Interviewer: The target is a glutaredoxin from a Spirochaetota bacterium: MEQSTFDINEITYYKSKICPKCIPASRFLKKLKEDYPGVKVNEVEILFHMKVVKEAGIHSIPVIEAAGKRFYKAPTREEFLPLIGIKA

The starting design is a nanobody: EVQLQESGGGLVQAGGSLRLSCAASGSTLKYYDLGWYRQAPGKQREVVAVISRTGITDYVDSVKGRFTISRDNAKNTVYLQMNSLKPEDTAVYYCNVIIRNFNRKSEWGKGTLVTVSS

Here is the predicted structure of the unmutated complex.
Amino acid sequence: MEQSTFDINEITYYKSKICPKCIPASRFLKKLKEDYPGVKVNEVEILFHMKVVKEAGIHSIPVIEAAGKRFYKAPTREEFLPLIGIKA
Amino acid sequence: EVQLQESGGGLVQAGGSLRLSCAASGSTLKYYDLGWYRQAPGKQREVVAVISRTGITDYVDSVKGRFTISRDNAKNTVYLQMNSLKPEDTAVYYCNVIIRNFNRKSEWGKGTLVTVSS
């Protein structure tokens, strides 16, 4: 049963199109959006938003941020879904 | 250590085209991700186009569809083809390696001036 996205926390994803290490994180988020269509991911292309990146204290990519937690690689769904308010 | 020198700037009418060149020495470009940056008077330097060592490119929205970054490993050179130029593209243009560790600094060259008249 698909869960409504109105209860889902906002996700911020710091990445770059030219970053090979970002591929697994991008894939994780793509599948997440496919499975939960209302999931909101704010993607930040770091190379074109350096002021935002500096103010956020980002020192490496990828970074997936939700509910005040930061992941530096694709998290497992087991650890991530509860964080963004999705119950299996 | 790679050394980069920009060229190809000049005065051009709005709607015109220029091709900028970034010649490398001291190392081969194939090991580097590179970018073109620009700095307009009184503004911060900003990235406008990037190209990875594997040929993947990206652009700031304001230049998408008008600018094309490319590399020629045989000539050890990166290019920026600028079409449909606008007065707001007026800036000094720089090329540099892309450093993914944001605590490191890179050295900037003199750049090449692009002036787009209306």
């Amino acid at each position: 049963m698909e869960q409504s996205t109105f209860d889902i926390n906002e996700i911020t994803y710091y990445k770059s199109k030219i970053c090979p290490k970002c591929i697994p994180a991008s894939r994780f988020l793509k599948k997440l959006k496919e499975d939960y269509p209302g999931v909101k991911v704010n993607e930040v292309e770091i190379l074109f938003h350096m002021k935002v990146v500096k103010e956020a204290g980002i020192h490496s990519i990828p970074v997936i941020e939700a509910a005040g937690k930061r992941f530096y690689k694709a998290p497992t769904r087991e650890e991530f879904l509860p964080l963004i308010g999705i119950k299996a | 250590e790679v050394q980069l020198q920009e060229s190809g700037g000049g005065l051009v009418q709005a709607g015109g085209s220029l091709r900028l060149s970034c010649a490398a020495s001291g190392s081969t470009l194939k090991y580097y991700d590179l970018g073109w940056y620009r700095q307009a008077p009184g503004k911060q330097r900003e990235v406008v186009a990037v190209i990875s060592r594997t040929g993947i490119t990206d652009y700031v929205d304001s230049v998408k569809g008008r600018f094309t970054i490319s590399r020629d490993n045989a000539k050890n050179t990166v290019y920026l083809q600028m079409n449909s130029l606008k007065p707001e593209d007026t800036a000094v243009y720089y090329c540099n390696v892309i450093i993914r560790n944001f605590n490191r600094k890179s050295e900037w060259g003199k750049g090449t001036l692009v002036t787009v008249s209306s």

How does it sit on the target?

Designer: It has no reliably predicted placement, so its contacts are unknown. Every structure and binding effect we discuss is a computed prediction, not an experimental result. Numbering runs sequentially along each chain, without an antibody scheme. Each mutant is compared with the parent sequence, the best design so far.

Interviewer: What does D58E do in CDR2?

Designer: It lengthens an acidic side chain with no known partners, and it is predicted to impair binding. The placement stays uncertain, so contacts offer no explanation.

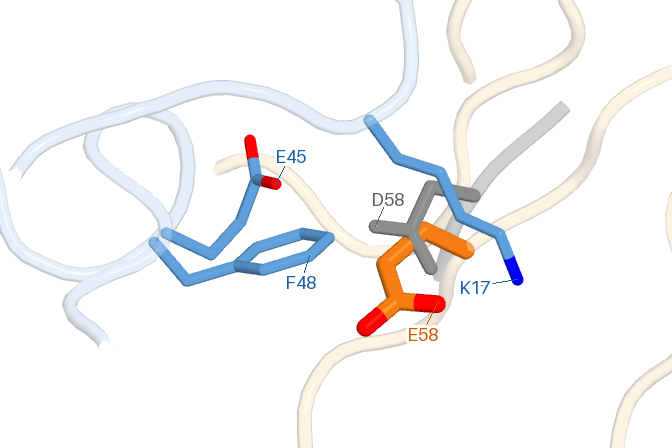
D58E is shown with the old side chain in gray, the new one in orange, and target residues K17, E45 and F48 in blue. These views use one predicted model apiece and draw its polar contacts as dashes; only those that persist from model to model count as bonds in the text.

Interviewer: And V50I+D58K?

Designer: This enlarges one CDR2 side chain and reverses the charge of another, neither with known contacts. The pair is predicted to impair binding. The nanobody remains unsettled, and the two effects cannot be separated.

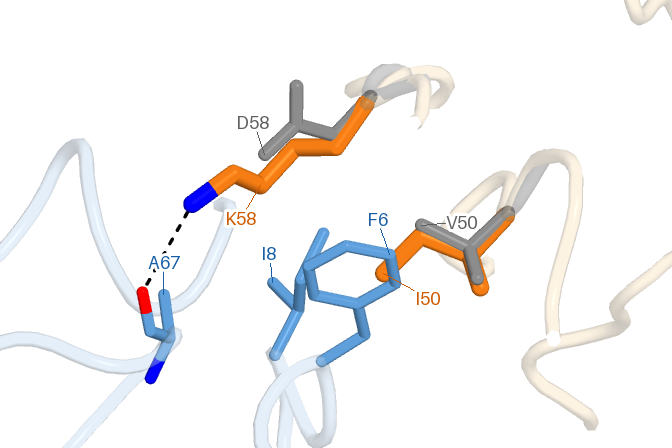
V50I+D58K is shown with target F6, I8 and A67, with the old binder laid onto the new pose.

Interviewer: What about F102V in CDR3?

Designer: Trading a ring with unknown partners for a small branched side chain is predicted to impair binding. There is no dependable structure to say why.

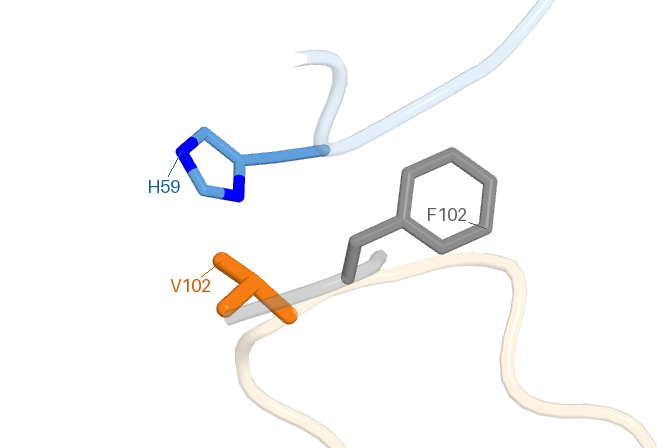
F102V is shown with target H59, with the old binder overlaid on the new pose.

Interviewer: How does I98Y+N103S fare?

Designer: It adds a hydroxyl-bearing ring and shortens a polar side chain, at CDR3 positions with no established contacts. Together they are predicted to impair binding, again with no clear placement or cause. The starting design remains the parent sequence.

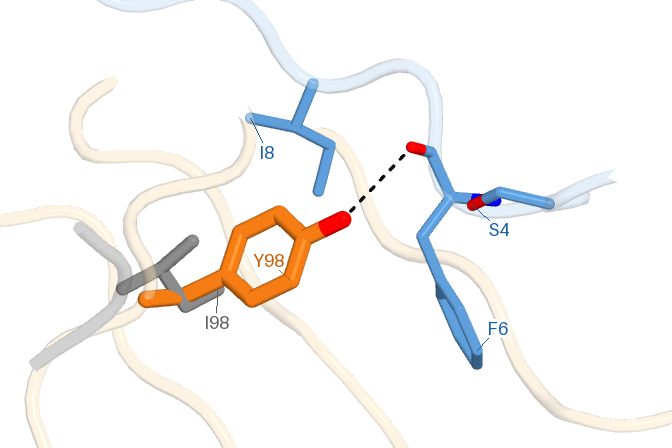
The I98Y mutation is shown with target S4, F6 and I8, with the old binder laid onto the new pose.

Interviewer: What happens with S52N?

Designer: A CDR2 serine with unknown partners becomes an amide, which is predicted to improve binding. The nanobody now has a defined placement, with its N52 resting against target I18 and hydrogen bonding to that residue's backbone. Asparagine may reach a backbone group that serine cannot. This mutant becomes the parent sequence.

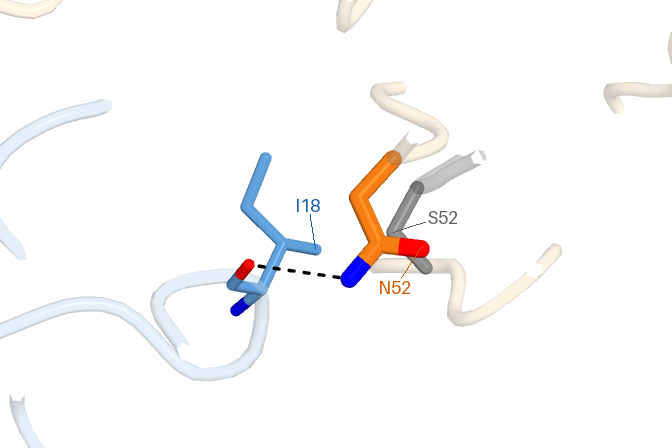
S52N is shown with target I18.

Interviewer: What does I98Y do alone in that background?

Designer: The nanobody's I98 lies against target L47. Tyrosine is predicted to impair binding severely, and the placement becomes uncertain. Its shape or polar hydroxyl may fit poorly in these hydrophobic surroundings.

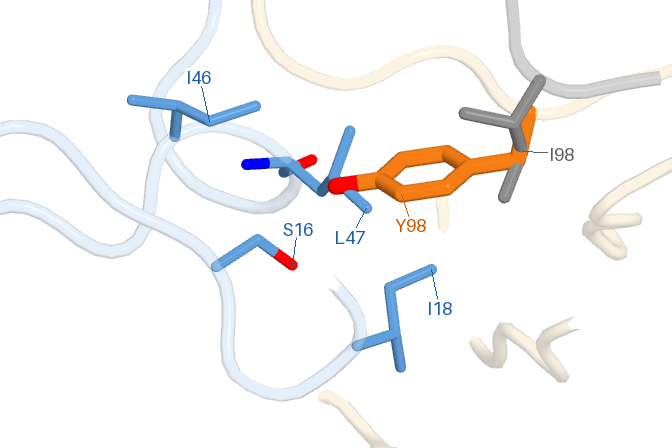
I98Y is shown with target S16, I18, I46 and L47, with the mutant laid onto the parent's pose.

Interviewer: And N103G?

Designer: In CDR3, N103 touches target H59 and hydrogen bonds to it. Removing the side chain is predicted to impair binding. No reliable arrangement remains, perhaps because the bond is gone or glycine loosens the loop.

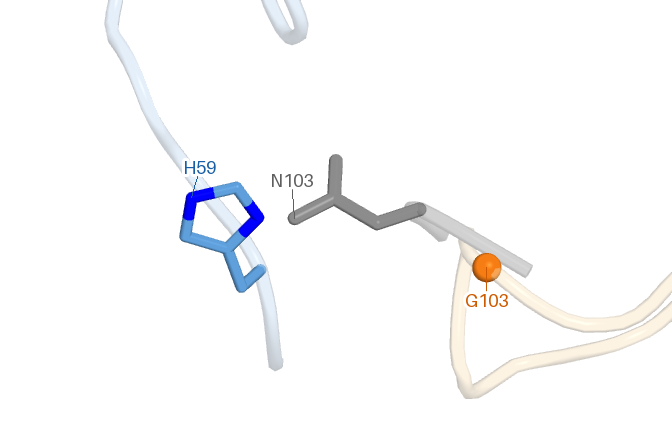
N103G is shown with target H59.

Interviewer: What about D58P?

Designer: The nanobody's D58 sits against target K17 and F48, close to the similarly charged E45. Proline is predicted to impair binding greatly. The complex loses its definition, possibly because proline constrains the backbone and gives up an attraction to the target's lysine.

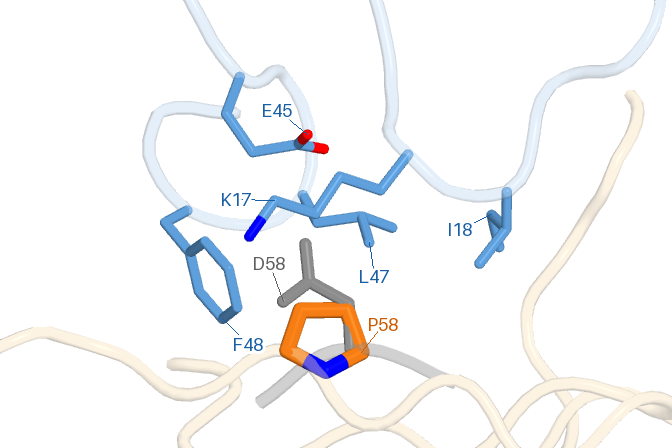
D58P is shown with target K17, I18, E45, L47 and F48.

Interviewer: How does N101F compare?

Designer: N101 in CDR3 only grazes target H59. Phenylalanine is predicted to improve binding, and it joins S52N in the parent sequence. The new ring has no consistent target contact here, but its neighbor F102 gains one with target V53. The benefit may be indirect, through a shift in the loop.

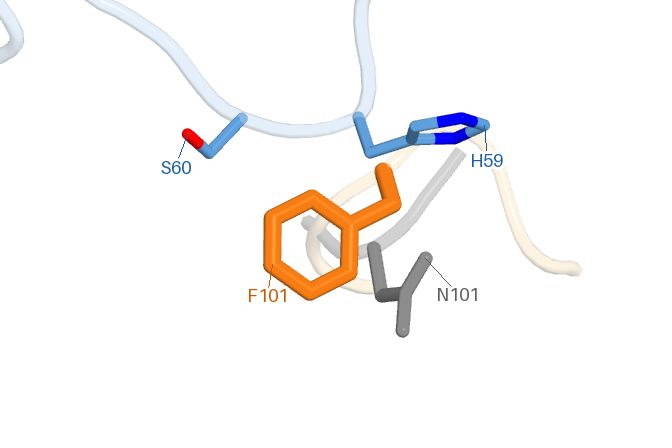
N101F is shown with target H59 and S60.

Interviewer: What comes of D33N+I98F?

Designer: In the parent sequence, D33 in CDR1 just brushes target I18, and I98 in CDR3 only skims target L47. The pair is predicted to improve binding substantially, and both mutations are carried forward. N33 and F98 both press against target I18, and the nanobody's F101 now nestles into the target too. Removing a charge beside a hydrophobic residue and adding a nonpolar ring could each help, but neither can be credited alone.

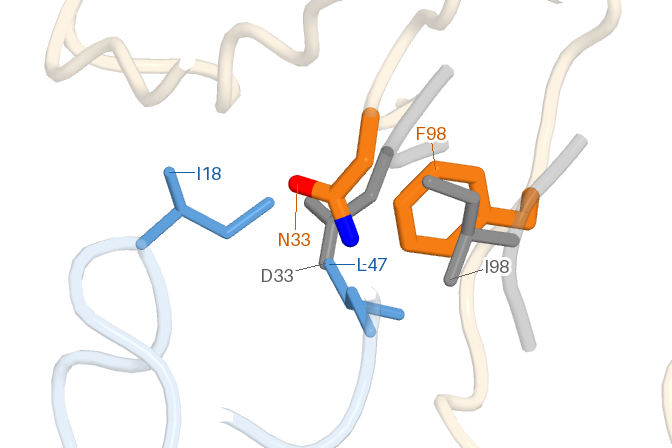
D33N+I98F is shown with target I18 and L47.

Interviewer: And N52D+F102M?

Designer: The nanobody's N52 bonds to the backbone of target I18, while its F102 lies among target I46, M50, V53, I58, H59, S60 and I61. This mutant is predicted to impair binding sharply and has no trustworthy placement. Aspartate lacks the amide's hydrogen bond donor, and methionine lacks the flat ring. Either loss could be responsible.

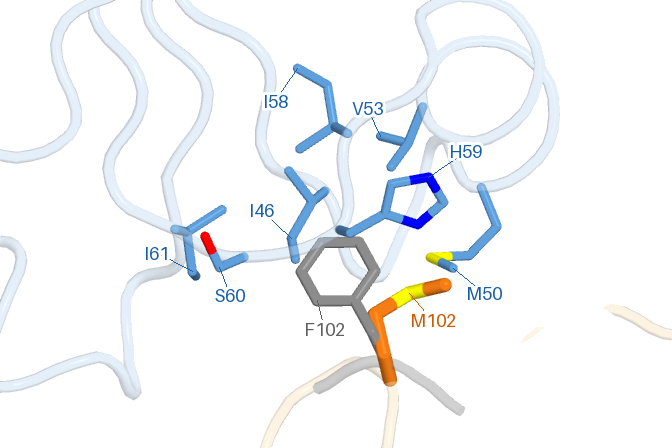
The F102M mutation is shown with target I46, M50, V53, I58, H59, S60 and I61.

Interviewer: What does D58E do in the current parent sequence?

Designer: D58 still meets target K17 and F48, near E45. The longer acid is predicted to impair binding. It keeps those neighbors and reaches target L47, but the nanobody's F98 loses contact with target I18. The extra length may nudge the interface out of alignment without relieving the charge repulsion.

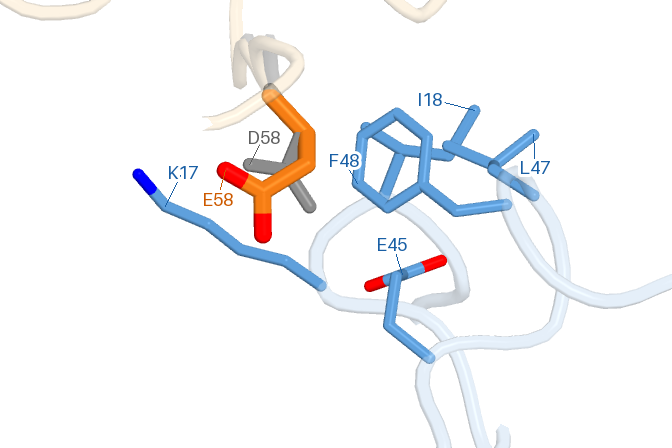
D58E is shown with target K17, I18, E45, L47 and F48.

Interviewer: What about N33M?

Designer: N33 rests on target I18, and methionine there is predicted to impair binding strongly. It touches both I18 and L47 on the target, yet the nanobody's I56 comes away from target K17, and its F98 from target I18. A longer side chain probably crowds the site, gaining a contact at its neighbors' expense.

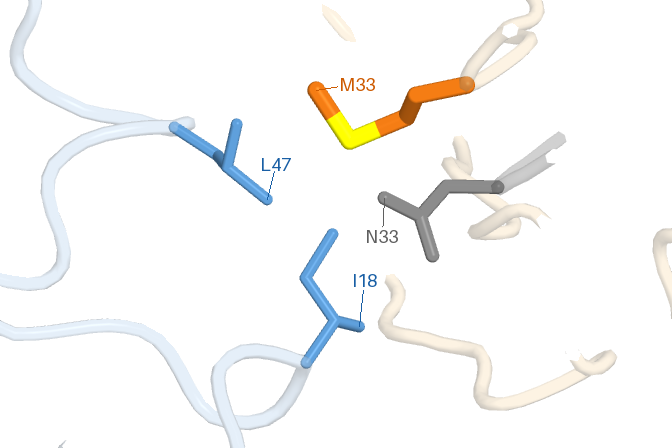
N33M is shown with target I18 and L47.

Interviewer: How does F102E fare?

Designer: It puts an acid in place of the ring occupying the target patch around I46, M50, V53 and I61. That is predicted to impair binding severely. E102 contacts only target H59, with a hydrogen bond. Elsewhere in the nanobody, R100 bonds to that histidine's backbone, F101 trades target S16 and I18 for M50 and I58, and N33 leaves target I18. The hydrophobic patch likely excludes the charge, and the new bonds do not appear to compensate.

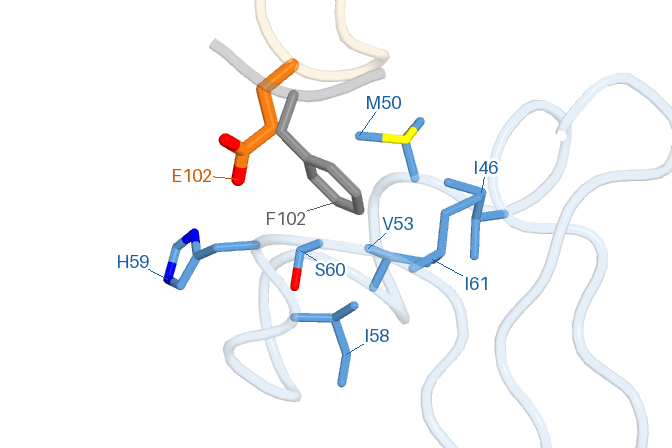
F102E is shown with target I46, M50, V53, I58, H59, S60 and I61.

Interviewer: And F101S+F102Y?

Designer: The nanobody's F101 touches target S16, I18, C19, I46, L47 and I61, and its F102 covers the adjoining patch. Together the mutations are predicted to impair binding greatly, leaving no settled placement. Removing one ring and making the other more polar probably weakens hydrophobic packing, though their shares are unclear.

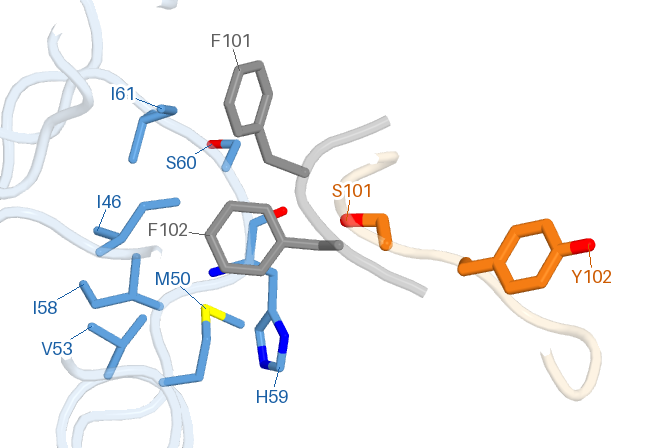
F101S+F102Y is shown with target I46, M50, V53 and I58 through I61, with the mutant laid onto the parent's pose.

Interviewer: What happens with N52I?

Designer: Isoleucine replaces the amide bonded to the backbone of target I18. It is predicted to impair binding by a wide margin, and the placement becomes unreliable. Although I18 is hydrophobic, this position seems to need a polar partner for its backbone, which isoleucine's side chain cannot supply.

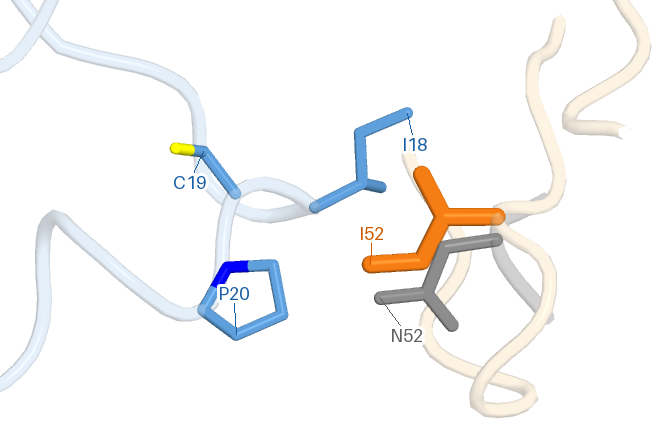
N52I is shown with target I18, C19 and P20, with the mutant overlaid on the parent's pose.

Interviewer: What about D58F?

Designer: This removes the negative charge near target E45 and puts a ring where aspartate meets target K17 and F48. The change is predicted to impair binding heavily. F58 lies against target E45, L47 and F48 but no longer K17, and the nanobody's F98 parts from target I18. As with glutamate, added bulk may disturb packing elsewhere.

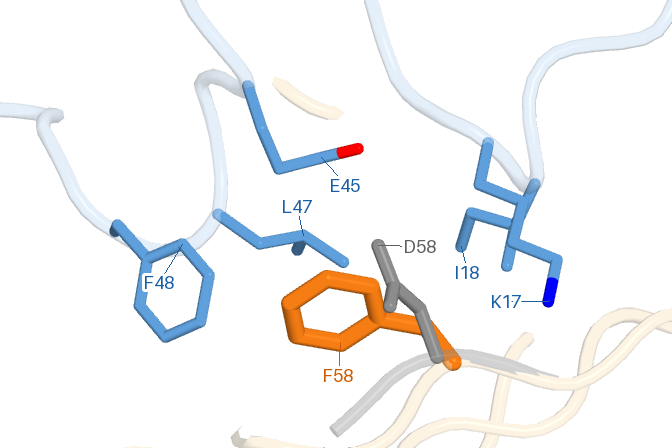
D58F is shown with target K17, I18, E45, L47 and F48.

Interviewer: And F102Y by itself?

Designer: It adds just a hydroxyl to the ring lying among target I46, M50, V53 and I58 through I61. Tyrosine is predicted to impair binding severely. Y102 retains only target H59. The nanobody's F101 moves from target S16 and I18 toward M50, I58 and H59, and its N33 loses target I18. The resemblance to F102E suggests that this patch accommodates a polar tip poorly.

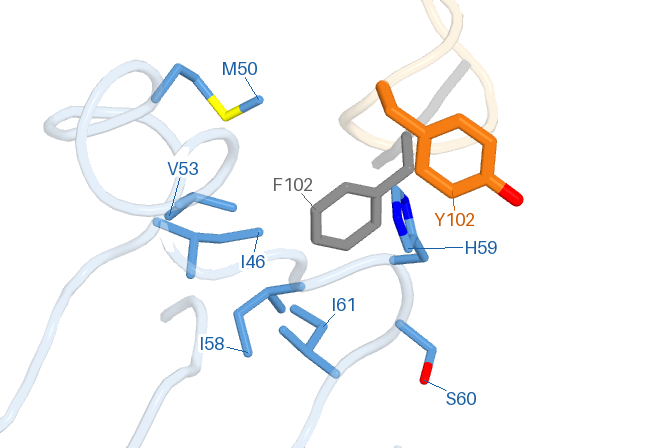
F102Y is shown with target I46, M50, V53, I58, H59, S60 and I61.

Interviewer: Which design comes out best overall?

Designer: D33N+S52N+I98F+N101F, which is predicted to improve binding greatly over the start and has a confidently modelled interface.

Its sequence is: EVQLQESGGGLVQAGGSLRLSCAASGSTLKYYNLGWYRQAPGKQREVVAVINRTGITDYVDSVKGRFTISRDNAKNTVYLQMNSLKPEDTAVYYCNVFIRFFNRKSEWGKGTLVTVSS

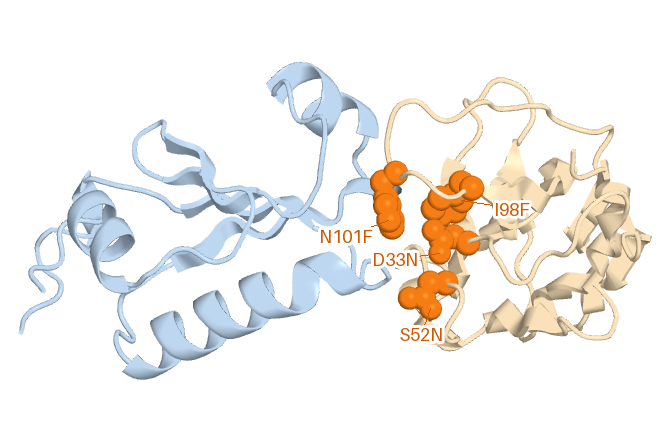
The whole final complex is shown with the target in pale blue, the binder in pale orange, and the side chains that differ from the start as orange spheres.

Interviewer: What does this target want from a binder?

Designer: The predictions favor phenylalanines at binder positions 101 and 102, covering a largely hydrophobic target surface that runs from I18 and L47 to M50, V53 and I61. They also favor close packing around target I18. There, the binder's N52 supplies a neutral amide for a hydrogen bond to the backbone, alongside V50, I56 and the jointly introduced N33 and F98.

Nearby, the backbone of binder T57 bonds to target K17, and framework V47 and V60 meet target F48. Aspartate remains preferred at binder position 58 over every replacement tried, despite its closeness to target E45.

On the binder, the predictions argue against a charge or hydroxyl at 102, tyrosine at 98, glycine at 103, losing the amide at 52, proline at 58, and longer side chains at 33 or 58. They favor preserving the fit around target I18 over gaining a new contact that disturbs it.